The surface this nanobody covers is a patch of helix and strand on a RelE/ParE family toxin from a type II toxin-antitoxin system. Phenylalanine, isoleucine and leucine side chains lie there alongside charged and polar ones.

Target sequence: MNQITFTRRALRDIKKLSLESQHRTELTIDALFDDVRAGDSLHGKWEGYWKLRAGDYRIIYLIKDESHVEIQYVRHRRKAYQRR

Starting nanobody: EVQLVESGGGLVQPGGSLRLSCAASGFNIFFHGMAWFRQAPGKEREGVSGIVGMMGSTYYADSVKGRFTISSDNAKNTVYLQMNSLRPEDTAVYYCARGKRFGGGVFRPSDIAYWGKGTLVTVSS

Modelled complex:
């Protein structure tokens, strides 16, 4: 199984979500245990970042190596790309 | 359904060792705080050790620090408690417990919604 780590920012973001959104986030992140490329790659100024969709939220992550991903932050889809 | 199944209890002499296992099903232990509690006859259930897989954090009661080690195997969805240098006062039923999703290691029984059935550890000559 792949390794998944979280930044402090990602943990703060997740803890602010409703319990329902936290559950959806867990189910969505779970896919990364089997495939570091389960999300969609981003382009332009976000080149190198990846995203997963959890309802109205986006989970932004980096692939650290073949078997390790790091969750960077979780933001509402309209604001997910404001911080790089 | 959420299930927690403990194993590895038994009778051991003072100074001996045991390894407890908690096999979890119905959820991924990585996203929850997981804990061991124990209850000796006539006493309240008390926290022994906790682990938060996604943070890599571990917690221990003062009475077991240096002697007990909690760990997890995410591939087997299993939590372990390695108990070394066992003493008669460690005699208890040991319970596996599941904490909050994305939560920390909380050692209060009132915060636990899911308990295993327990495994008996007896430390005696």
């Amino acid at each position: 199984m792949n390794q998944i780590t979280f930044t402090r920012r990602a943990l703060r973001d997740i803890k602010k979500l409703s319990l329902e959104s936290q559950h959806r986030t867990e189910l969505t992140i779970d896919a990364l245990f089997d495939d570091v490329r389960a999300g969609d790659s981003l382009h332009g100024k976000w080149e190198g970042y990846w995203k997963l969709r959890a309802g109205d939220y986006r989970i932004i992550y980096l692939i650290k190596d073949e078997s390790h991903v790091e969750i960077q932050y979780v933001r509402h889809r309209r604001k997910a790309y404001q911080r790089r | 359904e959420v299930q927690l199944v403990e194993s590895g209890g038994g009778l051991v002499q003072p100074g001996g060792s045991l390894r407890l296992s908690c096999a979890a099903s119905g959820f991924n232990i990585f996203f929850h705080g997981m804990a061991w509690f124990r209850q000796a006859p006539g006493k309240e259930r008390e926290g022994v050790s906790g682990i938060v897989g996604m943070m890599g954090s571990t917690y221990y009661a003062d009475s077991v620090k240096g002697r007990f080690t909690i760990s997890s195997d995410n591939a087997k969805n299993t939590v372990y408690l390695q108990m070394n240098s066992l003493r008669p006062e460690d005699t208890a039923v040991y319970y596996c417990a599941r904490g909050k999703r994305f939560g920390g290691g909380v050692f209060r029984p009132s915060d636990i919604a899911y308990w295993g059935k327990g495994t008996l550890v007896t430390v005696s000559s």

Nothing here comes from a binding experiment: every structure and outcome is computed. Numbering runs sequentially along each chain rather than following an antibody scheme, and residues are the binder's unless assigned to the target. Each variant is built from, and compared with, the best so far, called the working design.

## Variant 1

Problem: Does changing asparagine 28 to arginine and phenylalanine 30 to tyrosine make a better binder?

Solution: Yes, it is predicted to, and this becomes the working design. In the first binding loop, CDR1, Arg28 replaces a hydrogen bond to the target's Asp30 with a salt bridge and reaches target Phe33. Tyr30 still lies against Phe33 but trades packing on target Ile4 and Phe6 for a hydrogen bond to the Ile4 backbone. Either substitution could supply the gain.

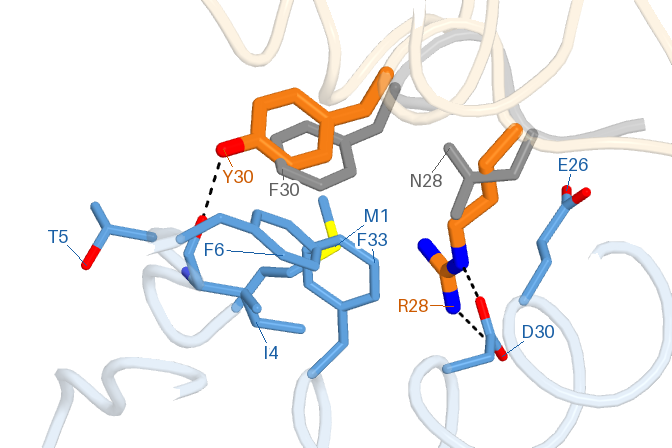
Asparagine 28 to arginine and phenylalanine 30 to tyrosine, with old side chains gray, new ones orange, and target residues including Ile4, Asp30 and Phe33 blue. The close-ups each come from a single predicted structure, whose polar contacts are dashed; the text counts only contacts that most of the models share.

## Variant 2

Problem: Does changing tyrosine 30 to lysine and glycine 103 to alanine improve binding?

Solution: No, predicted binding is far worse, with no reliable placement on the target. Lysine lacks the ring that rests on target Phe33. Gly103, in CDR3, only grazes target Lys15, though its flexibility may matter to the loop.

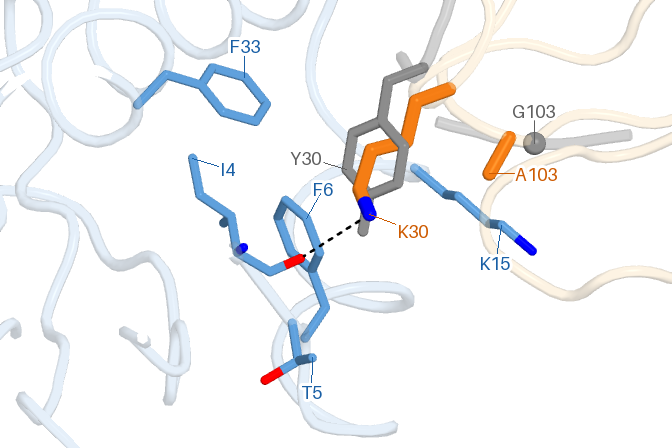
Tyrosine 30 to lysine and glycine 103 to alanine, with target Ile4, Lys15 and Phe33.

## Variant 3

Problem: Could changing phenylalanine 31 to lysine and phenylalanine 102 to leucine weaken the interaction?

Solution: Yes, a severe weakening is predicted. Phe31 normally sits against the target's Phe6, Glu26, Ile29 and Phe33, while Phe102 meets a neighboring patch that includes target Ile14. The new arrangement is uncertain, but a charge and a smaller side chain probably fill these sites poorly.

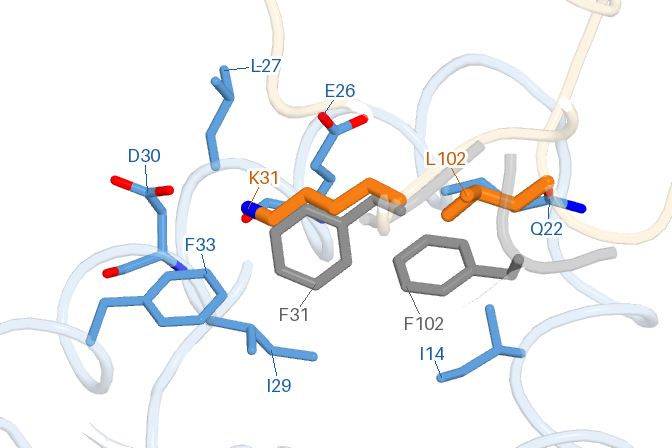
Phenylalanine 31 to lysine and phenylalanine 102 to leucine, overlaid on the earlier pose, with target Ile14, Glu26 and Phe33.

## Variant 4

Problem: Does changing glycine 53 to arginine, methionine 55 to serine and glycine 105 to arginine make a better binder?

Solution: No, a worse one is predicted. None of these CDR2 and CDR3 positions touches the target consistently, before or after. Yet Arg101 loses its salt bridge to target Glu26 and its contact with target His23, suggesting an indirect effect on loop shape.

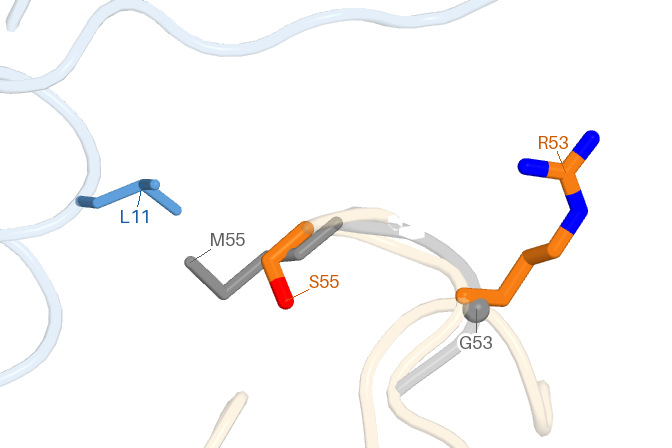
Glycine 53 to arginine and methionine 55 to serine, with target Leu11.

## Variant 5

Problem: Does changing phenylalanine 31 to lysine, arginine 101 to threonine and phenylalanine 102 to arginine improve binding?

Solution: No, computed binding is much worse, and the complex cannot be modelled with confidence. Two rings on largely nonpolar surface give way to charges, which are costly to bury. Threonine also cannot reproduce the salt bridge to target Glu26.

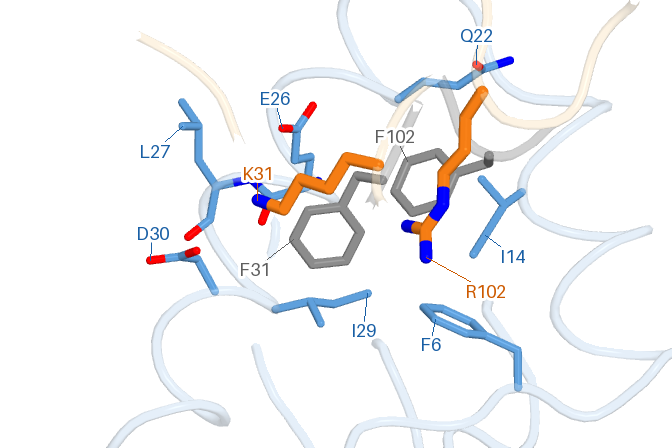
Phenylalanine 31 to lysine and phenylalanine 102 to arginine, overlaid on the earlier pose, with target Phe6, Ile14 and Glu26.

## Variant 6

Problem: Could changing tyrosine 30 to phenylalanine and arginine 101 to tyrosine weaken the interaction?

Solution: Yes, it is expected to. Phe30 recovers its packing on target Ile4 and Phe6 but, lacking a hydroxyl, gives up the backbone hydrogen bond. Tyr101 finds no lasting partner, where arginine meets the target's Gln22, His23 and Glu26. Either loss could be responsible.

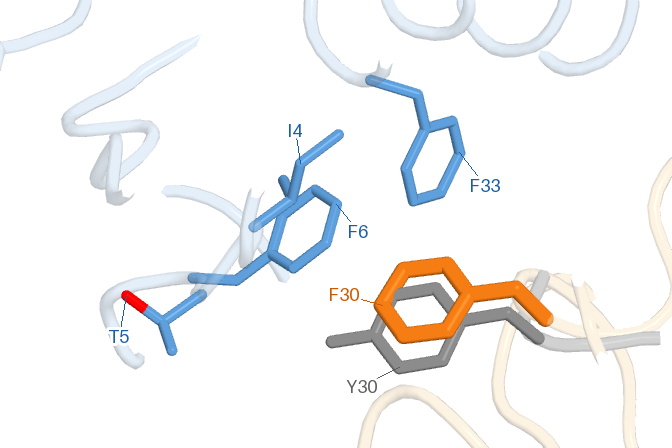
Tyrosine 30 to phenylalanine, with target Ile4, Phe6 and Phe33.

## Variant 7

Problem: Does changing phenylalanine 27 to arginine and arginine 101 to histidine make a better binder?

Solution: No, it is modelled as a worse one. His101 rests on target Leu19, giving up arginine's contacts, including the salt bridge to target Glu26. In CDR1, where Phe27 only brushes that glutamate, Arg27 pairs with it and hydrogen-bonds to target His23. Arg98 pairs with Glu26 too, so added salt bridges are no guarantee of improvement.

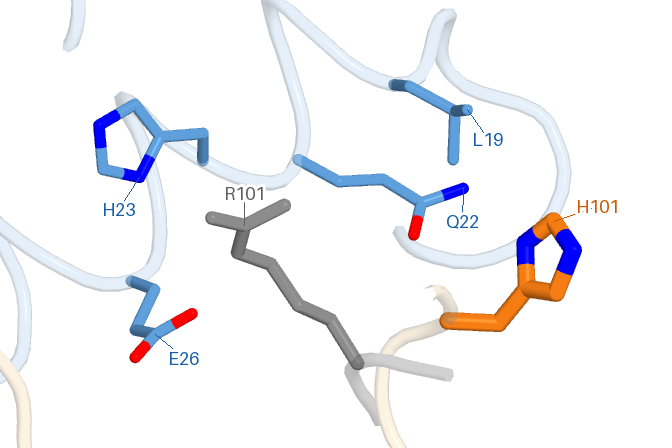
Arginine 101 to histidine, with target Leu19, His23 and Glu26.

## Variant 8

Problem: Does changing phenylalanine 31 to aspartate and phenylalanine 102 to tyrosine improve binding?

Solution: No, predicted binding falls sharply, leaving no dependable structure. Aspartate would put a negative charge among nonpolar residues and beside target Glu26. Tyrosine keeps the ring at 102, but its hydroxyl may be hard to accommodate.

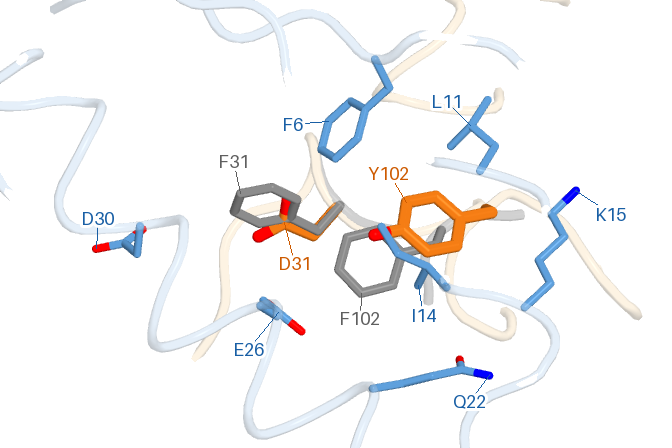
Phenylalanine 31 to aspartate and phenylalanine 102 to tyrosine, overlaid on the earlier pose, with target Phe6, Ile14 and Glu26.

## Variant 9

Problem: Could changing tyrosine 30 to arginine and phenylalanine 31 to asparagine weaken the interaction?

Solution: Yes, drastically, according to the prediction. Both CDR1 rings that lean on target Phe33 become polar side chains. The binder's position is now unclear, plausibly because that shared hydrophobic packing is gone.

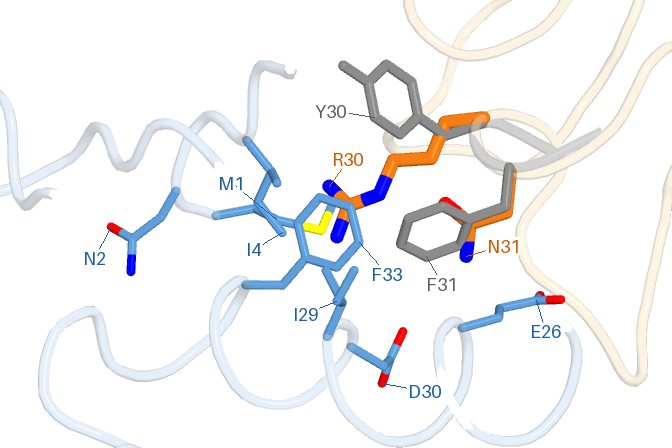
Tyrosine 30 to arginine and phenylalanine 31 to asparagine, overlaid on the earlier pose, with target Ile4, Ile29 and Phe33.

## Variant 10

Problem: Does changing phenylalanine 27 to glutamate, arginine 101 to tyrosine and glycine 105 to arginine make a better binder?

Solution: Yes, the prediction improves, and all three enter the working design. Tyr101 exchanges the salt bridge to target Glu26 for packing on target Leu19. Glu27 hardly reaches target His23, and Arg105 has no stable contact. Elsewhere, Arg28, Met55 and framework Asn74 gain contacts with the target's Met1, Leu11 and Phe33 respectively, while Arg28 and Phe102 lose some packing.

Tyr101 and Arg105 each appeared in a poorer variant, so their effects may depend on their companions, or Glu27 may supply the gain. The contacts do not settle it.

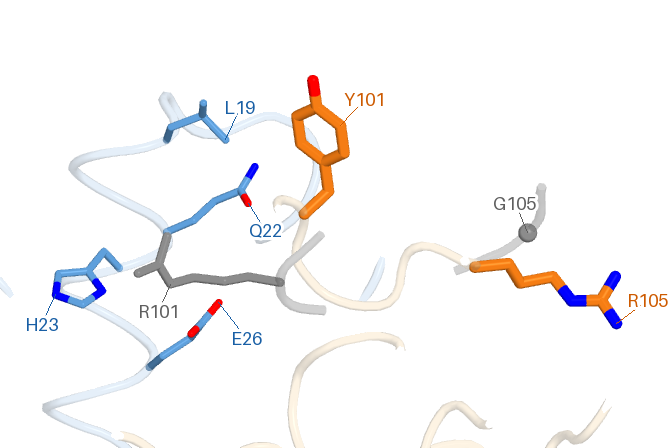
Arginine 101 to tyrosine and glycine 105 to arginine, with target Leu19, His23 and Glu26.

## Variant 11

Problem: Does changing arginine 98 to histidine and glycine 103 to tyrosine improve binding?

Solution: No, modelled binding is far worse, with no trustworthy pose. Arg98 and Gly103 only skim the target's Glu26 and Lys15, so lost contacts explain little. CDR3 may need these residues for its shape, or have no room for a ring at 103.

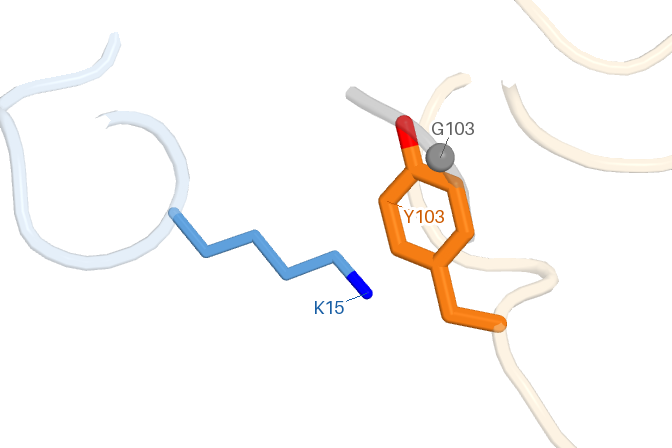
Glycine 103 to tyrosine, overlaid on the earlier pose, with target Lys15.

## Variant 12

Problem: Could changing tyrosine 101 to asparagine and phenylalanine 102 to leucine weaken the interaction?

Solution: Yes, a large loss is expected, and the binder no longer docks convincingly. In the working design, Phe102 spans the target's Phe6, Leu11, Ile14, Lys15 and Glu26. Leucine is hydrophobic but may be too small to do the same, and asparagine is a poor partner for target Leu19.

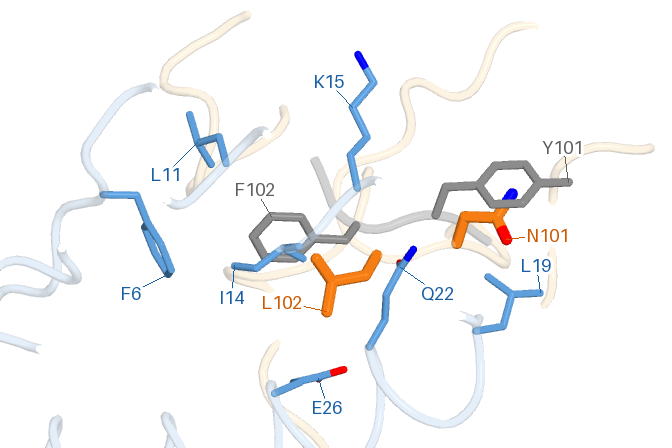
Tyrosine 101 to asparagine and phenylalanine 102 to leucine, with target Phe6, Ile14 and Leu19.

## Variant 13

Problem: Does changing tyrosine 30 to leucine and phenylalanine 102 to leucine make a better binder?

Solution: No, a far worse one is predicted, its placement uncertain. Both positions stay hydrophobic but lose their flat rings, and leucine has no hydroxyl to offer the backbone of target Ile4. Greasiness alone seems insufficient for at least one of them.

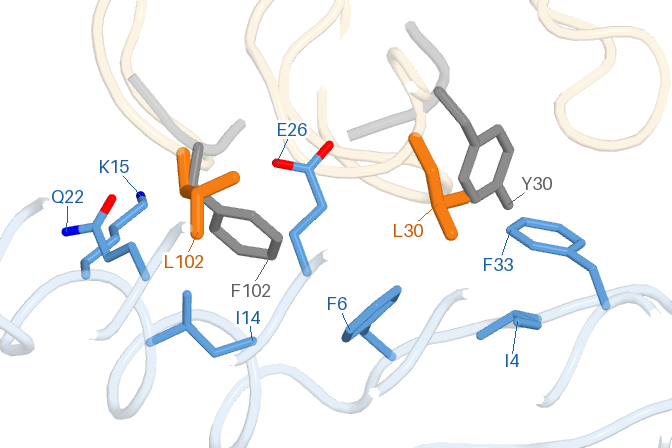
Tyrosine 30 to leucine and phenylalanine 102 to leucine, with target Ile4, Ile14 and Phe33.

## Variant 14

Problem: Does changing arginine 28 to tyrosine, phenylalanine 31 to leucine and methionine 54 to leucine improve binding?

Solution: No, computed binding drops steeply, and no clear pose emerges. Tyrosine cannot keep the salt bridge to target Asp30, and Leu31 offers less surface than a ring. In CDR2, branched leucine may fit target Phe6 and Leu11 less well than flexible methionine.

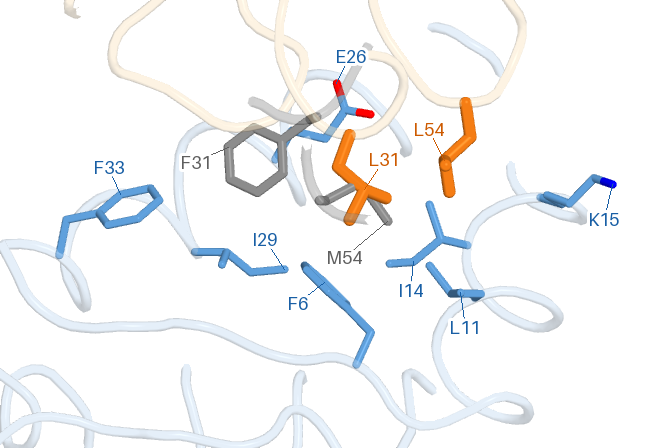
Phenylalanine 31 to leucine and methionine 54 to leucine, with target Phe6, Leu11 and Ile29.

## Variant 15

Problem: Could changing arginine 28 to leucine and phenylalanine 102 to tyrosine weaken the interaction?

Solution: Yes, the predicted interaction is much weaker and its geometry doubtful. Leucine removes the charge facing target Asp30, while tyrosine may push a hydroxyl into a mostly nonpolar site. The two effects cannot be separated here.

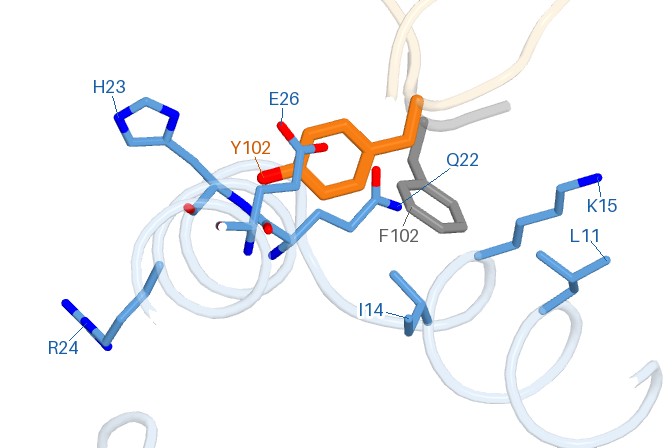
Phenylalanine 102 to tyrosine, overlaid on the earlier pose, with target Leu11, Ile14 and Gln22.

## Variant 16

Problem: Does changing valine 52 to isoleucine and tyrosine 101 to arginine make a better binder?

Solution: Yes, by prediction it does, and both join the working design. Arginine returns in a new role: instead of pairing with target Glu26, it keeps tyrosine's contact with target Leu19 and hydrogen-bonds to the backbone of target Lys15 and Leu17. Next door, Phe102 gains packing and a backbone hydrogen bond with target Gln22. Position 52, in CDR2, makes no consistent contact either way, so Arg101 is the likelier contributor, though it is not tested alone.

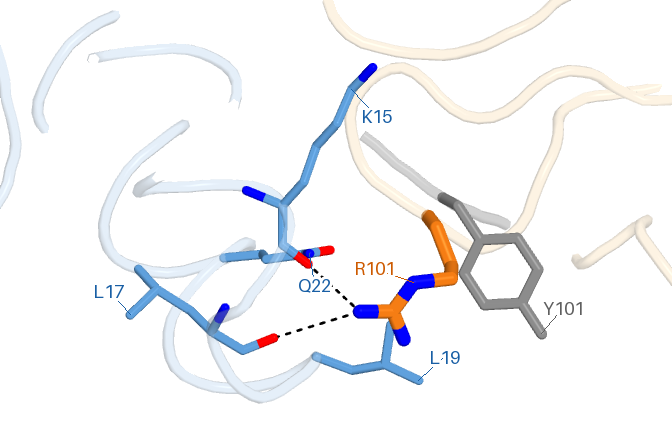
Tyrosine 101 to arginine, with target Lys15, Leu17, Leu19 and Gln22.

## Variant 17

Problem: Does changing arginine 28 to methionine, methionine 54 to leucine and phenylalanine 102 to leucine improve binding?

Solution: No, expected binding is far poorer, without a reliable model of the complex. Met54 and Phe102 both cover target Phe6 and Leu11, so two leucines may leave gaps there. Met28 also removes a positive charge beside target Asp30.

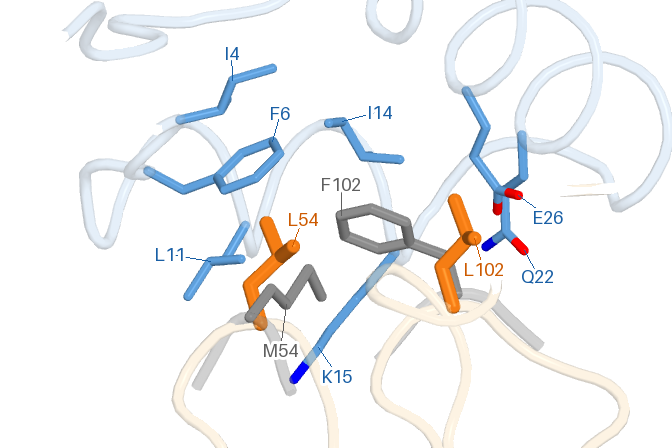
Methionine 54 to leucine and phenylalanine 102 to leucine, overlaid on the earlier pose, with target Phe6, Leu11 and Ile14.

## Variant 18

Problem: Could changing tyrosine 30 to aspartate, phenylalanine 31 to aspartate and phenylalanine 102 to valine weaken the interaction?

Solution: Yes, the predicted loss is large, and the binder finds no convincing position. Three rings leave the hydrophobic patch around target Phe6 and Phe33, and the new negative charges probably repel the target's Glu26 and Asp30.

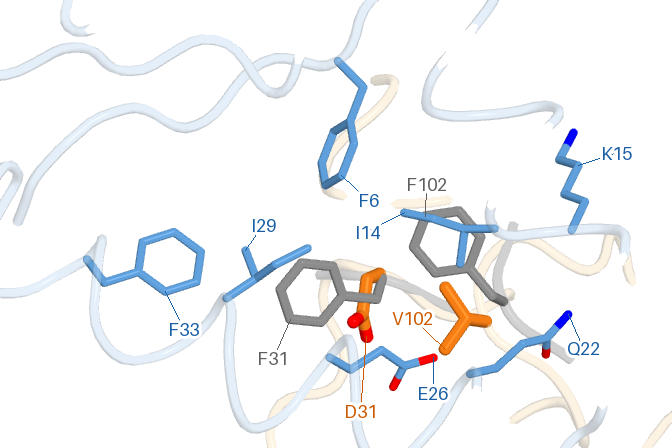
Phenylalanine 31 to aspartate and phenylalanine 102 to valine, overlaid on the earlier pose, with target Phe6, Glu26 and Phe33.

## What this target wants

The best design overall is variant 16, which inherits from variants 1 and 10. It is predicted to be far better than the start, with moderate confidence in its modelled interface.

Final sequence: EVQLVESGGGLVQPGGSLRLSCAASGERIYFHGMAWFRQAPGKEREGVSGIIGMMGSTYYADSVKGRFTISSDNAKNTVYLQMNSLRPEDTAVYYCARGKRFGGRVFRPSDIAYWGKGTLVTVSS

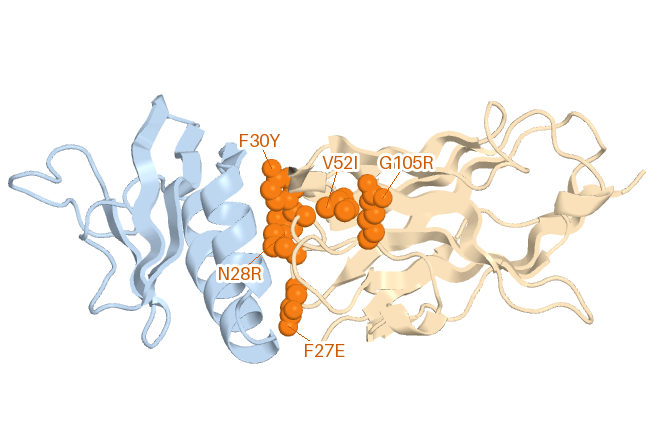
The final complex, with the target pale blue, the binder pale orange and side chains that differ from the start as orange spheres.

The predictions favor an aromatic core, with Phe31 against the target's Phe6, Ile29 and Phe33, and Phe102 against its Phe6, Leu11 and Ile14. Every variant replacing either ring fares far worse, though always alongside other substitutions. Tyr30 adds a ring that also hydrogen-bonds to the target's strand, and Met54 adds flexible nonpolar packing.

At the edges, they favor long side chains that combine packing with polar chemistry: Arg28 beside target Asp30 and Phe33, and Arg101 across target Leu19, reaching the nearby backbone. Glu27 and His32 hydrogen-bond to the target's His23 and Glu26 respectively, although Glu27 sits close to the like charge of Glu26.

The predictions argue against charged or smaller side chains at 30, 31 and 102, and suggest caution with tyrosine at 102 or anything larger than glycine at 103.